Client: The target is small ribosomal subunit protein bS6 from Clostridium botulinum: MRKYETVFILNPALDEEGYKANVEKFKGVIENSGGTVDNVDLWGKRKLAYEVKKVSEGYYTLMNFTADTELPKELDRVFRITDTVIRHMIITQE

The starting binder is a nanobody: QVQLQESGGGLVQAGGSLRLSCAASGRTDSINAMGWFRQAPGKEREFVTAILVVFGPTNYADSVKGRFTISRDNAKNTAYLQMNSLKPEDTAVYYCAGSGSLRTRVESKYAYWGQGTQVTVSS

Predicted starting complex, target first:
Amino acid sequence: MRKYETVFILNPALDEEGYKANVEKFKGVIENSGGTVDNVDLWGKRKLAYEVKKVSEGYYTLMNFTADTELPKELDRVFRITDTVIRHMIITQE
Amino acid sequence: QVQLQESGGGLVQAGGSLRLSCAASGRTDSINAMGWFRQAPGKEREFVTAILVVFGPTNYADSVKGRFTISRDNAKNTAYLQMNSLKPEDTAVYYCAGSGSLRTRVESKYAYWGQGTQVTVSS
């Protein structure tokens, strides 16, 4: 088990229920695959440093989680195929 | 093996402005956040502001919102702190810090620290 952090940015056109649904989806990917979500930090809407996918802002969420080395690979795959995700980043802590 | 170097501190009258710089060198690809902390005499060091390297979002302590602006030049690995409308209460040693963590407000997550630069705001 290793500690990881992720930040992901959701399409700003979503409403509040859409943001919550997406956050719960990615928490579920972690928890259903044997990981533990240690922290969720909802930063909310922020301007992007530059335009991404024709948008100039996005809804930022940070999560800290503990998992084996395979789970980040699955989470990365789910982020990549989820149209509501503009950008994401997963890093190993320690 | 990251080195941080602050510059731009000094003495300024209340209501004035200063711009601090923090240049990062070495293994800078291990930094995911750059931040500023400050410590006034006799007080604990406190979070001022931070910026995420990759996406650029910023966080500010409530006491500096609307007066301070953090920015970053990714090509130079340099963070800047524009401090406007300075108050005597802003007098402190200002530290640049770097973190591998995305948790920008958590001081214990910052592994790299500059030497600090004195900012003194006179009335």
């Amino acid at each position: 088990m290793r500690k990881y952090e992720t930040v992901f940015i959701l399409n700003p056109a979503l409403d509040e229920e859409g943001y919550k649904a997406n956050v719960e989806k990615f928490k579920g990917v972690i928890e259903n695959s044997g990981g533990t979500v240690d922290n969720v930090d909802l930063w909310g809407k922020r301007k992007l440093a530059y335009e991404v996918k024709k948008v100039s802002e996005g809804y930022y969420t940070l999560m800290n989680f503990t998992a084996d080395t395979e789970l980040p690979k699955e989470l990365d795959r789910v982020f990549r195929i989820t149209d509501t995700v503009i950008r994401h980043m997963i890093i190993t802590q320690e | 093996q990251v080195q941080l170097q602050e510059s731009g501190g000094g003495l300024v009258q209340a209501g004035g402005s200063l711009r601090l710089s923090c240049a990062a060198s070495g293994r800078t690809d291990s930094i995911n956040a750059m931040g500023w902390f400050r410590q006034a005499p006799g007080k604990e060091r406190e979070f001022v502001t931070a910026i995420l390297v990759v996406f650029g979002p910023t966080n500010y302590a409530d006491s500096v919102k609307g007066r301070f602006t953090i920015s970053r030049d990714n090509a130079k690995n340099t963070a800047y702190l524009q401090m406007n409308s300075l108050k005597p209460e802003d007098t402190a040693v200002y530290y640049c810090a770097g973190s591998g963590s995305l948790r920008t407000r958590v001081e214990s997550k910052y592994a790299y620290w500059g030497q600090g630069t004195q900012v003194t705001v006179s009335s």

Where do they meet?

Consultant: Mainly on the target's strands, where hydrophobic Val7, Trp43, Tyr60, Leu62, Met89 and Ile91 lie among polar residues such as Glu5 and Arg46. The nanobody reaches them with its CDR2 and CDR3 loops. Numbering is sequential along each chain, with no antibody scheme. All structures and binding outcomes here are computed, not measured.

Client: What does the first round, F55L in CDR2, do?

Consultant: Predicted affinity holds level, so the start remains the running best. The binder's Phe55 touches the target's Val7, Ile9, Tyr60, Arg87, His88 and Met89. The smaller leucine keeps Val7, Arg87 and Met89, suggesting that the aromatic ring is dispensable.

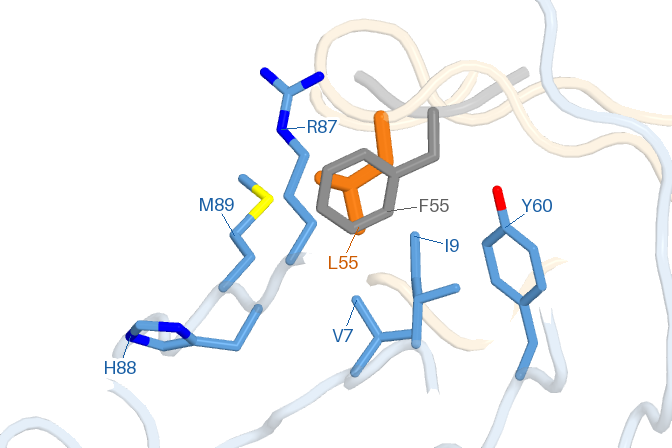
F55L near target Val7, Tyr60 and Met89, with the old side chain gray, the new one orange and target residues blue. In every panel, a dashed line is a polar contact in that particular model; the description keeps to bonds found in a majority of the models.

Client: And T58L with R103L?

Consultant: Predicted affinity falls. In CDR2, Leu58 meets the target's Trp43 and Tyr60 and forms a backbone hydrogen bond to Arg46, where threonine made little contact. However, binder Pro57 and Asn59 lose Trp43, which may offset that gain. In CDR3, position 103 trades target Asn64 for Leu62. Neither replacement can be blamed alone.

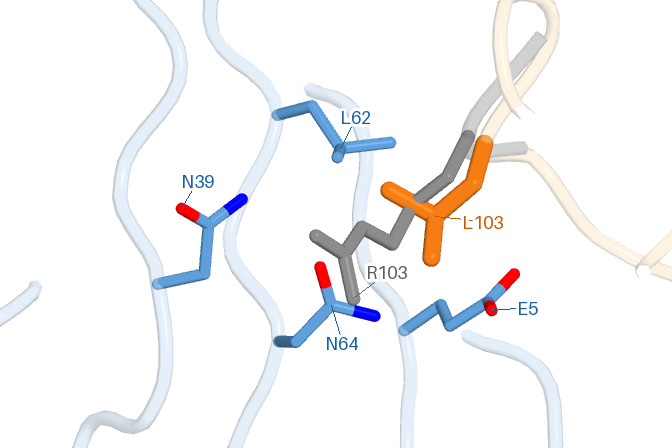
R103L near target Leu62 and Asn64.

Client: What about F55I with S101Y?

Consultant: The pair lowers predicted affinity. No reliable pose emerges, so the cause is uncertain. Isoleucine branches close to the backbone and may fit Phe55's place poorly, or tyrosine may be too bulky where CDR3's Ser101 hydrogen-bonds to target Glu5.

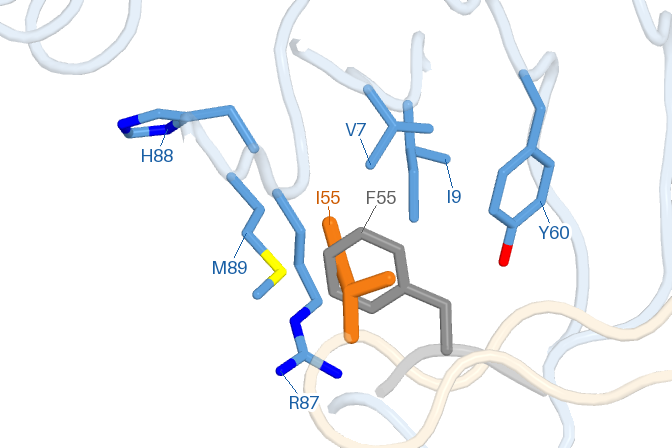
F55I near target Val7, Tyr60 and Met89.

Client: How does L102N fare in CDR3?

Consultant: Predicted affinity falls sharply. The binder's Leu102 rests against the target's Glu5, Thr6, Val7, Leu62 and Ile91, with a backbone hydrogen bond to Glu5. Asparagine gives no trustworthy pose. It is similar in size but polar, so burying it on this largely hydrophobic patch probably costs favorable contacts with water.

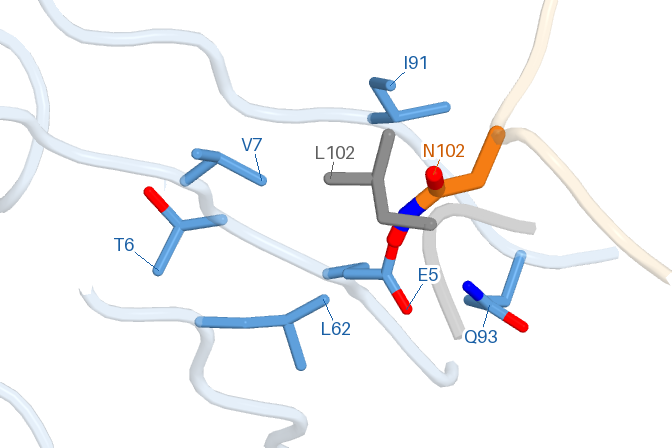
L102N near target Val7, Leu62 and Ile91.

Client: And R103S, next door?

Consultant: There is little change in predicted affinity. Arg103 lies against target Asn64, whereas serine hydrogen-bonds to target Glu5, and binder Asn59 loses Trp43. The gains and losses may roughly cancel.

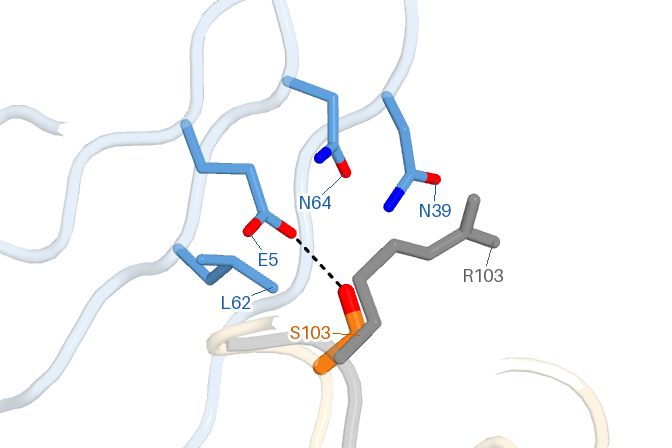
R103S near target Glu5 and Asn64.

Client: What happens with L52N, F55M and L102F together?

Consultant: Predicted affinity falls, and the pose is too uncertain to read. Methionine and phenylalanine keep their positions hydrophobic, while asparagine puts a polar group where CDR2's Leu52 touches target Trp43. That makes it a suspect, though this round cannot separate the replacements.

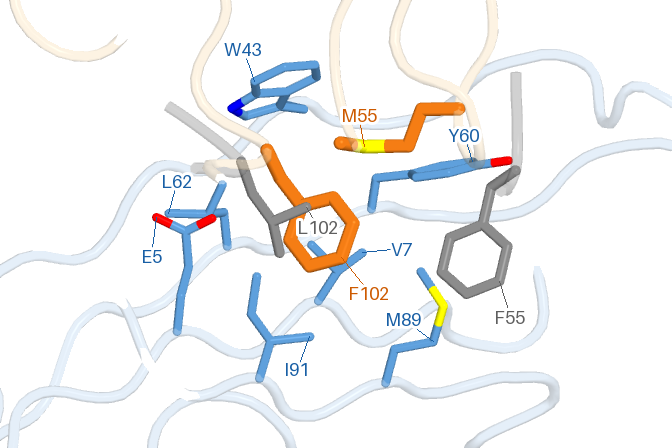
L102F and F55M near target Val7, Tyr60, Leu62 and Met89.

Client: What about P57W with S101R?

Consultant: A large fall in predicted affinity follows, with no dependable pose. The binder's compact Pro57 sits against the target's Trp43, Arg46 and Tyr60, and Ser101 bonds to Glu5. Both replacements are much bigger, so crowding is plausible, even though arginine's charge complements glutamate.

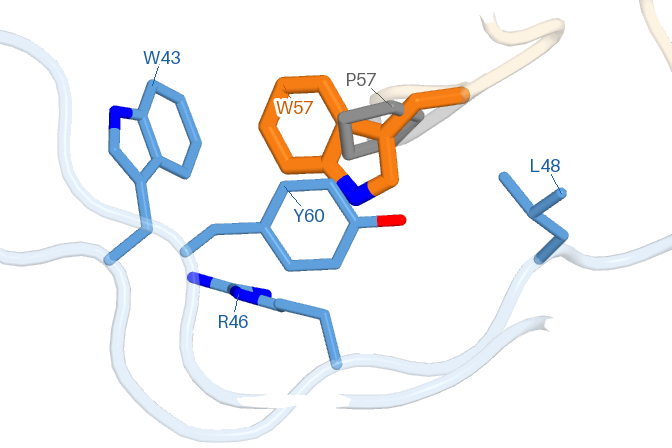
P57W near target Trp43, Arg46 and Tyr60.

Client: And L102W?

Consultant: Predicted affinity is essentially unchanged, so the start is still the running best. Tryptophan retains leucine's contacts and also reaches target Met89. The patch appears to have room for a large ring, though the extra contact brings no clear benefit.

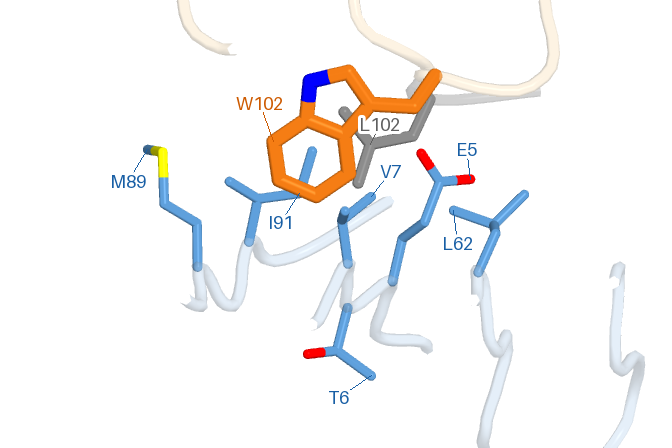
L102W near target Val7, Leu62, Met89 and Ile91.

Client: How about combining F55L, G100R and L102F?

Consultant: Predicted affinity rises, and this becomes the running best. Leu55 gives up the target's Ile9 and His88 but gains a backbone hydrogen bond to Tyr60. Phe102 extends to target Met89, while CDR3's Arg100 keeps glycine's backbone bond to target Gln93. F55L alone was neutral, so the gain presumably involves the other replacements or the combination.

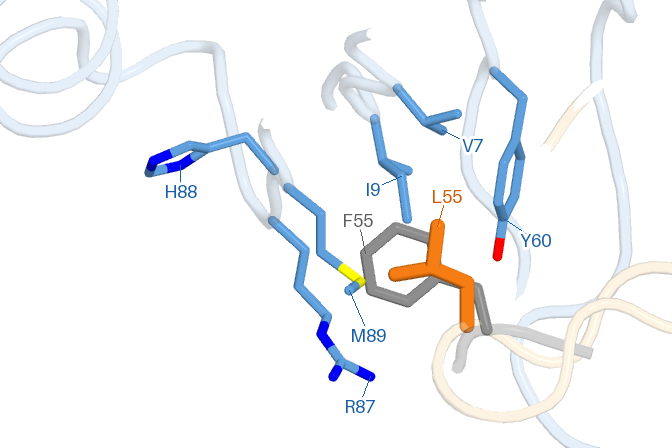
F55L near target Val7, Tyr60, Arg87 and Met89.

Client: From there, what do N59T, F102W and T104Y do?

Consultant: They leave predicted affinity about where it was, and are not kept. The binder's Asn59 and Thr104 both touch target Trp43, but Thr59 has no consistent partner and Tyr104 only grazes Arg46. Trp102 covers much of the same patch as phenylalanine, without Leu62. The lost contacts seem inexpensive, unless something compensates.

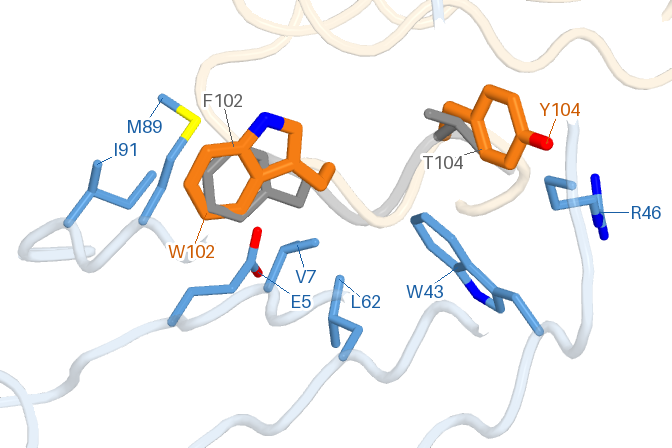
F102W and T104Y near target Val7, Trp43, Arg46 and Met89.

Client: And L55T with P57I?

Consultant: Here predicted affinity falls. Ile57 keeps proline's contacts and adds target Leu48. Thr55 makes a backbone hydrogen bond with target Ala49, but loses leucine's contacts with Val7, Tyr60, Arg87 and Met89. A short polar side chain may leave too much of that surface uncovered.

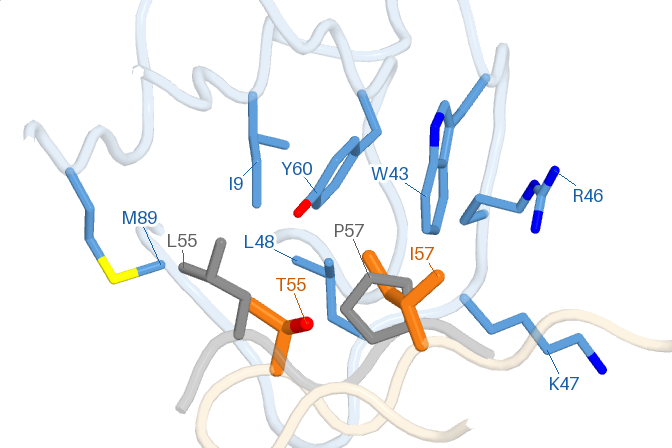
L55T and P57I near target Trp43, Leu48, Tyr60 and Met89.

Client: What about L55M, R100K and F102V?

Consultant: This set also lowers predicted affinity. Met55 remains well engaged, reaching the target's Ile9 and His88. Lys100 loses the backbone bond to target Gln93, and Val102 falls short of Thr6, Met89 and Ile91. The thinner CDR3 contact is a likely cause, though no replacement is isolated.

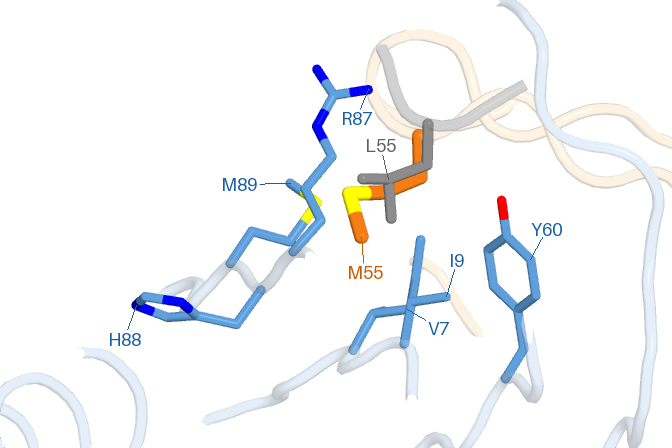
L55M near target Val7, Ile9, His88 and Met89.

Client: And G56R with T104P?

Consultant: Predicted affinity falls. Pro104 still touches target Trp43. In CDR2, Gly56 only brushes target Lys47, while arginine lies against Ala49. Binder Leu55 shifts from the target's Val7 and Met89 toward Leu48, Tyr50 and Val52, losing its bond to Tyr60. The loop may need glycine's flexibility to seat that leucine.

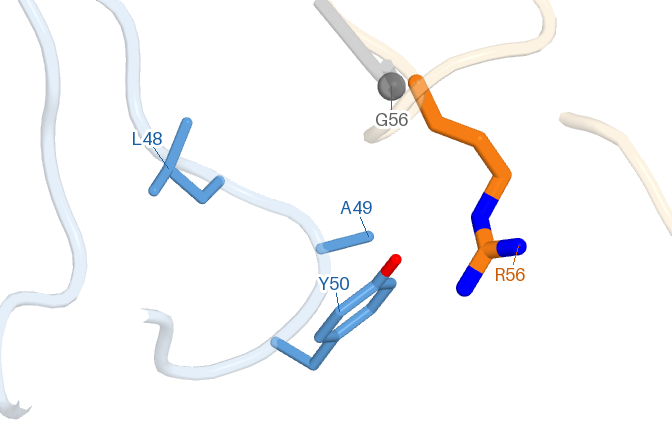
G56R near target Leu48, Ala49 and Tyr50.

Client: What does N32H do in CDR1?

Consultant: It raises predicted affinity and joins the running best. Asparagine merely skims the target's Met89 and Ile91, whereas histidine settles against Ile91. Better coverage of that hydrophobic side chain may explain the gain, which comes although binder Asn59 and Thr104 lose Trp43.

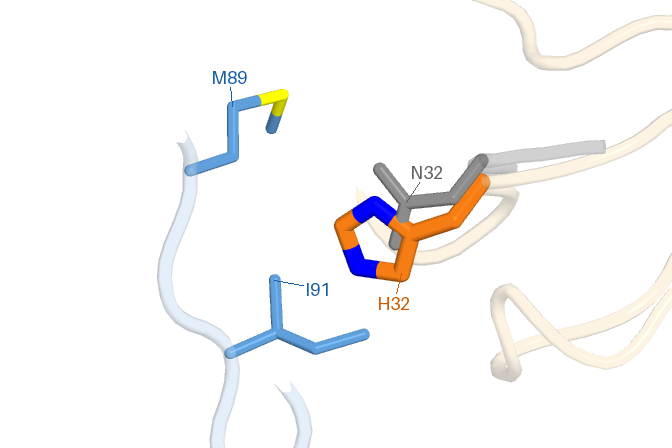
N32H near target Met89 and Ile91.

Client: How does R103S fare in this design?

Consultant: This time predicted affinity falls. Arg103 now leans on target Leu62, while serine hardly reaches Glu5, Leu62 or Asn64 and lacks the hydrogen bond it made earlier. Binder Asn59 gains a bond to target Arg46 and Thor104's side chain returns to Trp43, apparently without making up the loss. A replacement's effect can depend on its surroundings.

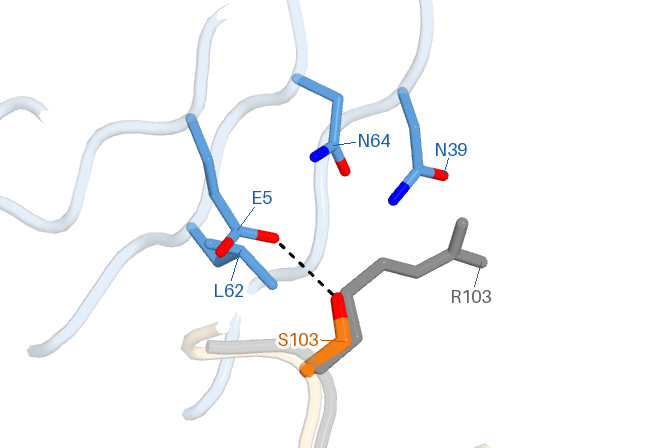
R103S near target Glu5, Leu62 and Asn64.

Client: And V54D with P57G, both in CDR2?

Consultant: Predicted affinity rises greatly, giving a new running best. Asp54 touches target Met89, as valine did. Position 57 exchanges proline's contacts with the target's Trp43 and Tyr60 for hydrogen bonds to Lys47's backbone and to Tyr60. Glycine has the backbone NH that proline lacks, and its flexibility may let the loop settle closer: binder Leu52 gains Val7 and Tyr60, and Leu55 gains Ile9. Aspartate's share of the gain cannot be separated out.

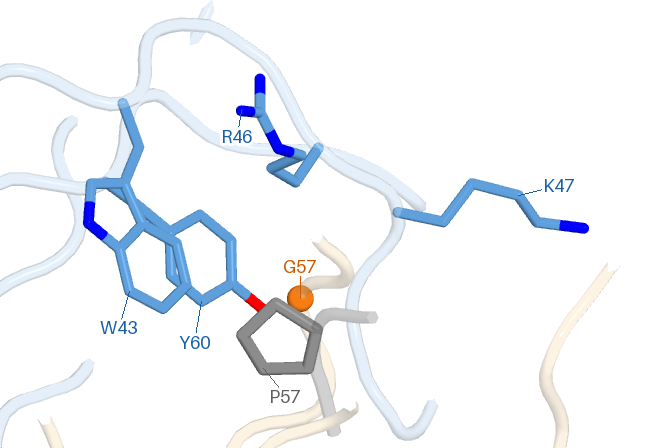
P57G near target Trp43, Lys47 and Tyr60.

Client: What about L52N by itself?

Consultant: Predicted affinity falls steeply. Leu52 nestles among the target's Val7, Trp43 and Tyr60, while asparagine scarcely meets the aromatic rings. Binder Leu55 and Gly57 lose their backbone bonds with Ala49 and Lys47. New polar contacts, including a salt bridge from binder Arg103 to target Asp41, do not rescue it. Leucine seems to anchor the loop.

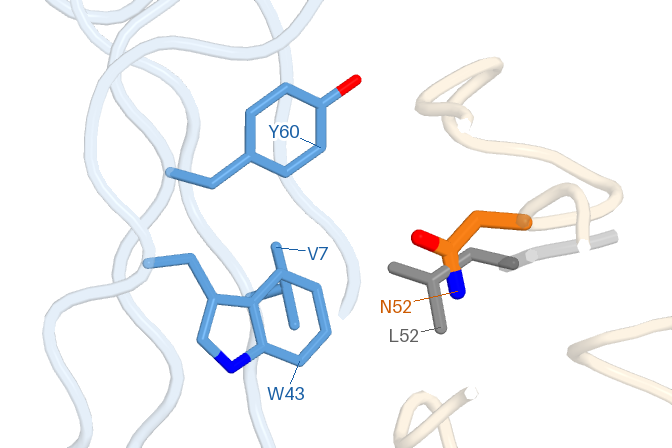
L52N near target Val7, Trp43 and Tyr60.

Client: And H32K?

Consultant: Predicted affinity hardly moves, and histidine stays. Lysine also lies against target Ile91, probably through its hydrocarbon stem, so a ring appears unnecessary.

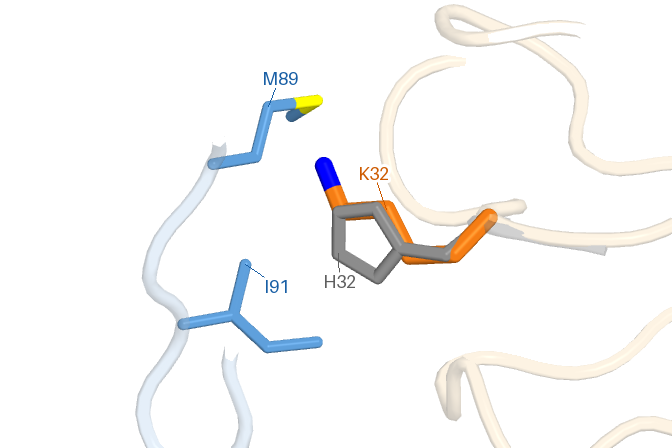
H32K near target Met89 and Ile91.

Client: What about H32V with T58W?

Consultant: Predicted affinity falls. Val32 still touches target Ile91. Trp58 keeps threonine's backbone bond to target Arg46 and adds contacts with Lys47, Leu48 and Ala49. However, binder Asp54 loses Met89, and Asn59 loses Trp43 and Arg46. The bulky ring may disturb the loop, though valine could contribute too.

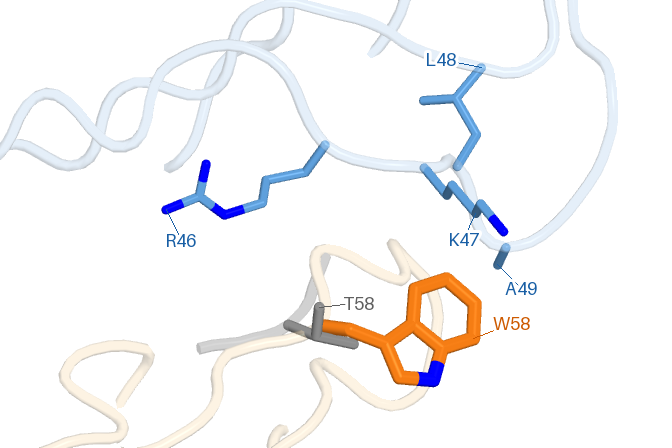
T58W near target Arg46, Lys47, Leu48 and Ala49.

Client: Which design is best overall?

Consultant: The one carrying N32H, V54D, F55L, P57G, G100R and L102F. Its predicted affinity is far above the start's, and its interface is modelled with confidence: QVQLQESGGGLVQAGGSLRLSCAASGRTDSIHAMGWFRQAPGKEREFVTAILVDLGGTNYADSVKGRFTISRDNAKNTAYLQMNSLKPEDTAVYYCAGSRSFRTRVESKYAYWGQGTQVTVSS

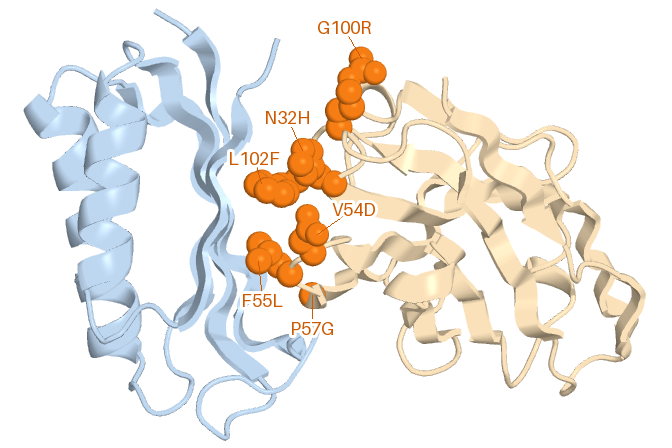
The final complex, with the target pale blue, the binder pale orange and side chains that differ from the start as orange spheres.

Client: So what does this target want from a binder?

Consultant: The predictions favor hydrophobic anchors on its strands. Binder position 52 suits leucine, against the target's Val7, Trp43 and Tyr60. Position 102 suits leucine or an aromatic ring, over Val7, Leu62 and Ile91. Position 55 takes leucine or phenylalanine, beside Val7 and Met89.

Around these, they favor a CDR2 backbone free to hydrogen-bond with the target's Arg46, Lys47, Ala49 and Tyr60, as in the design with Gly56, Gly57 and Asp54. They also favor histidine or lysine at 32 against Ile91, Ser101 bonded to Glu5, and Arg103 against Leu62.

The clearest thing to avoid is polar asparagine at 52 or 102. Larger side chains at 56 through 58 or at 101 also accompany falls in predicted affinity, though always alongside other replacements. New contacts seem to help little when they unseat the existing ones.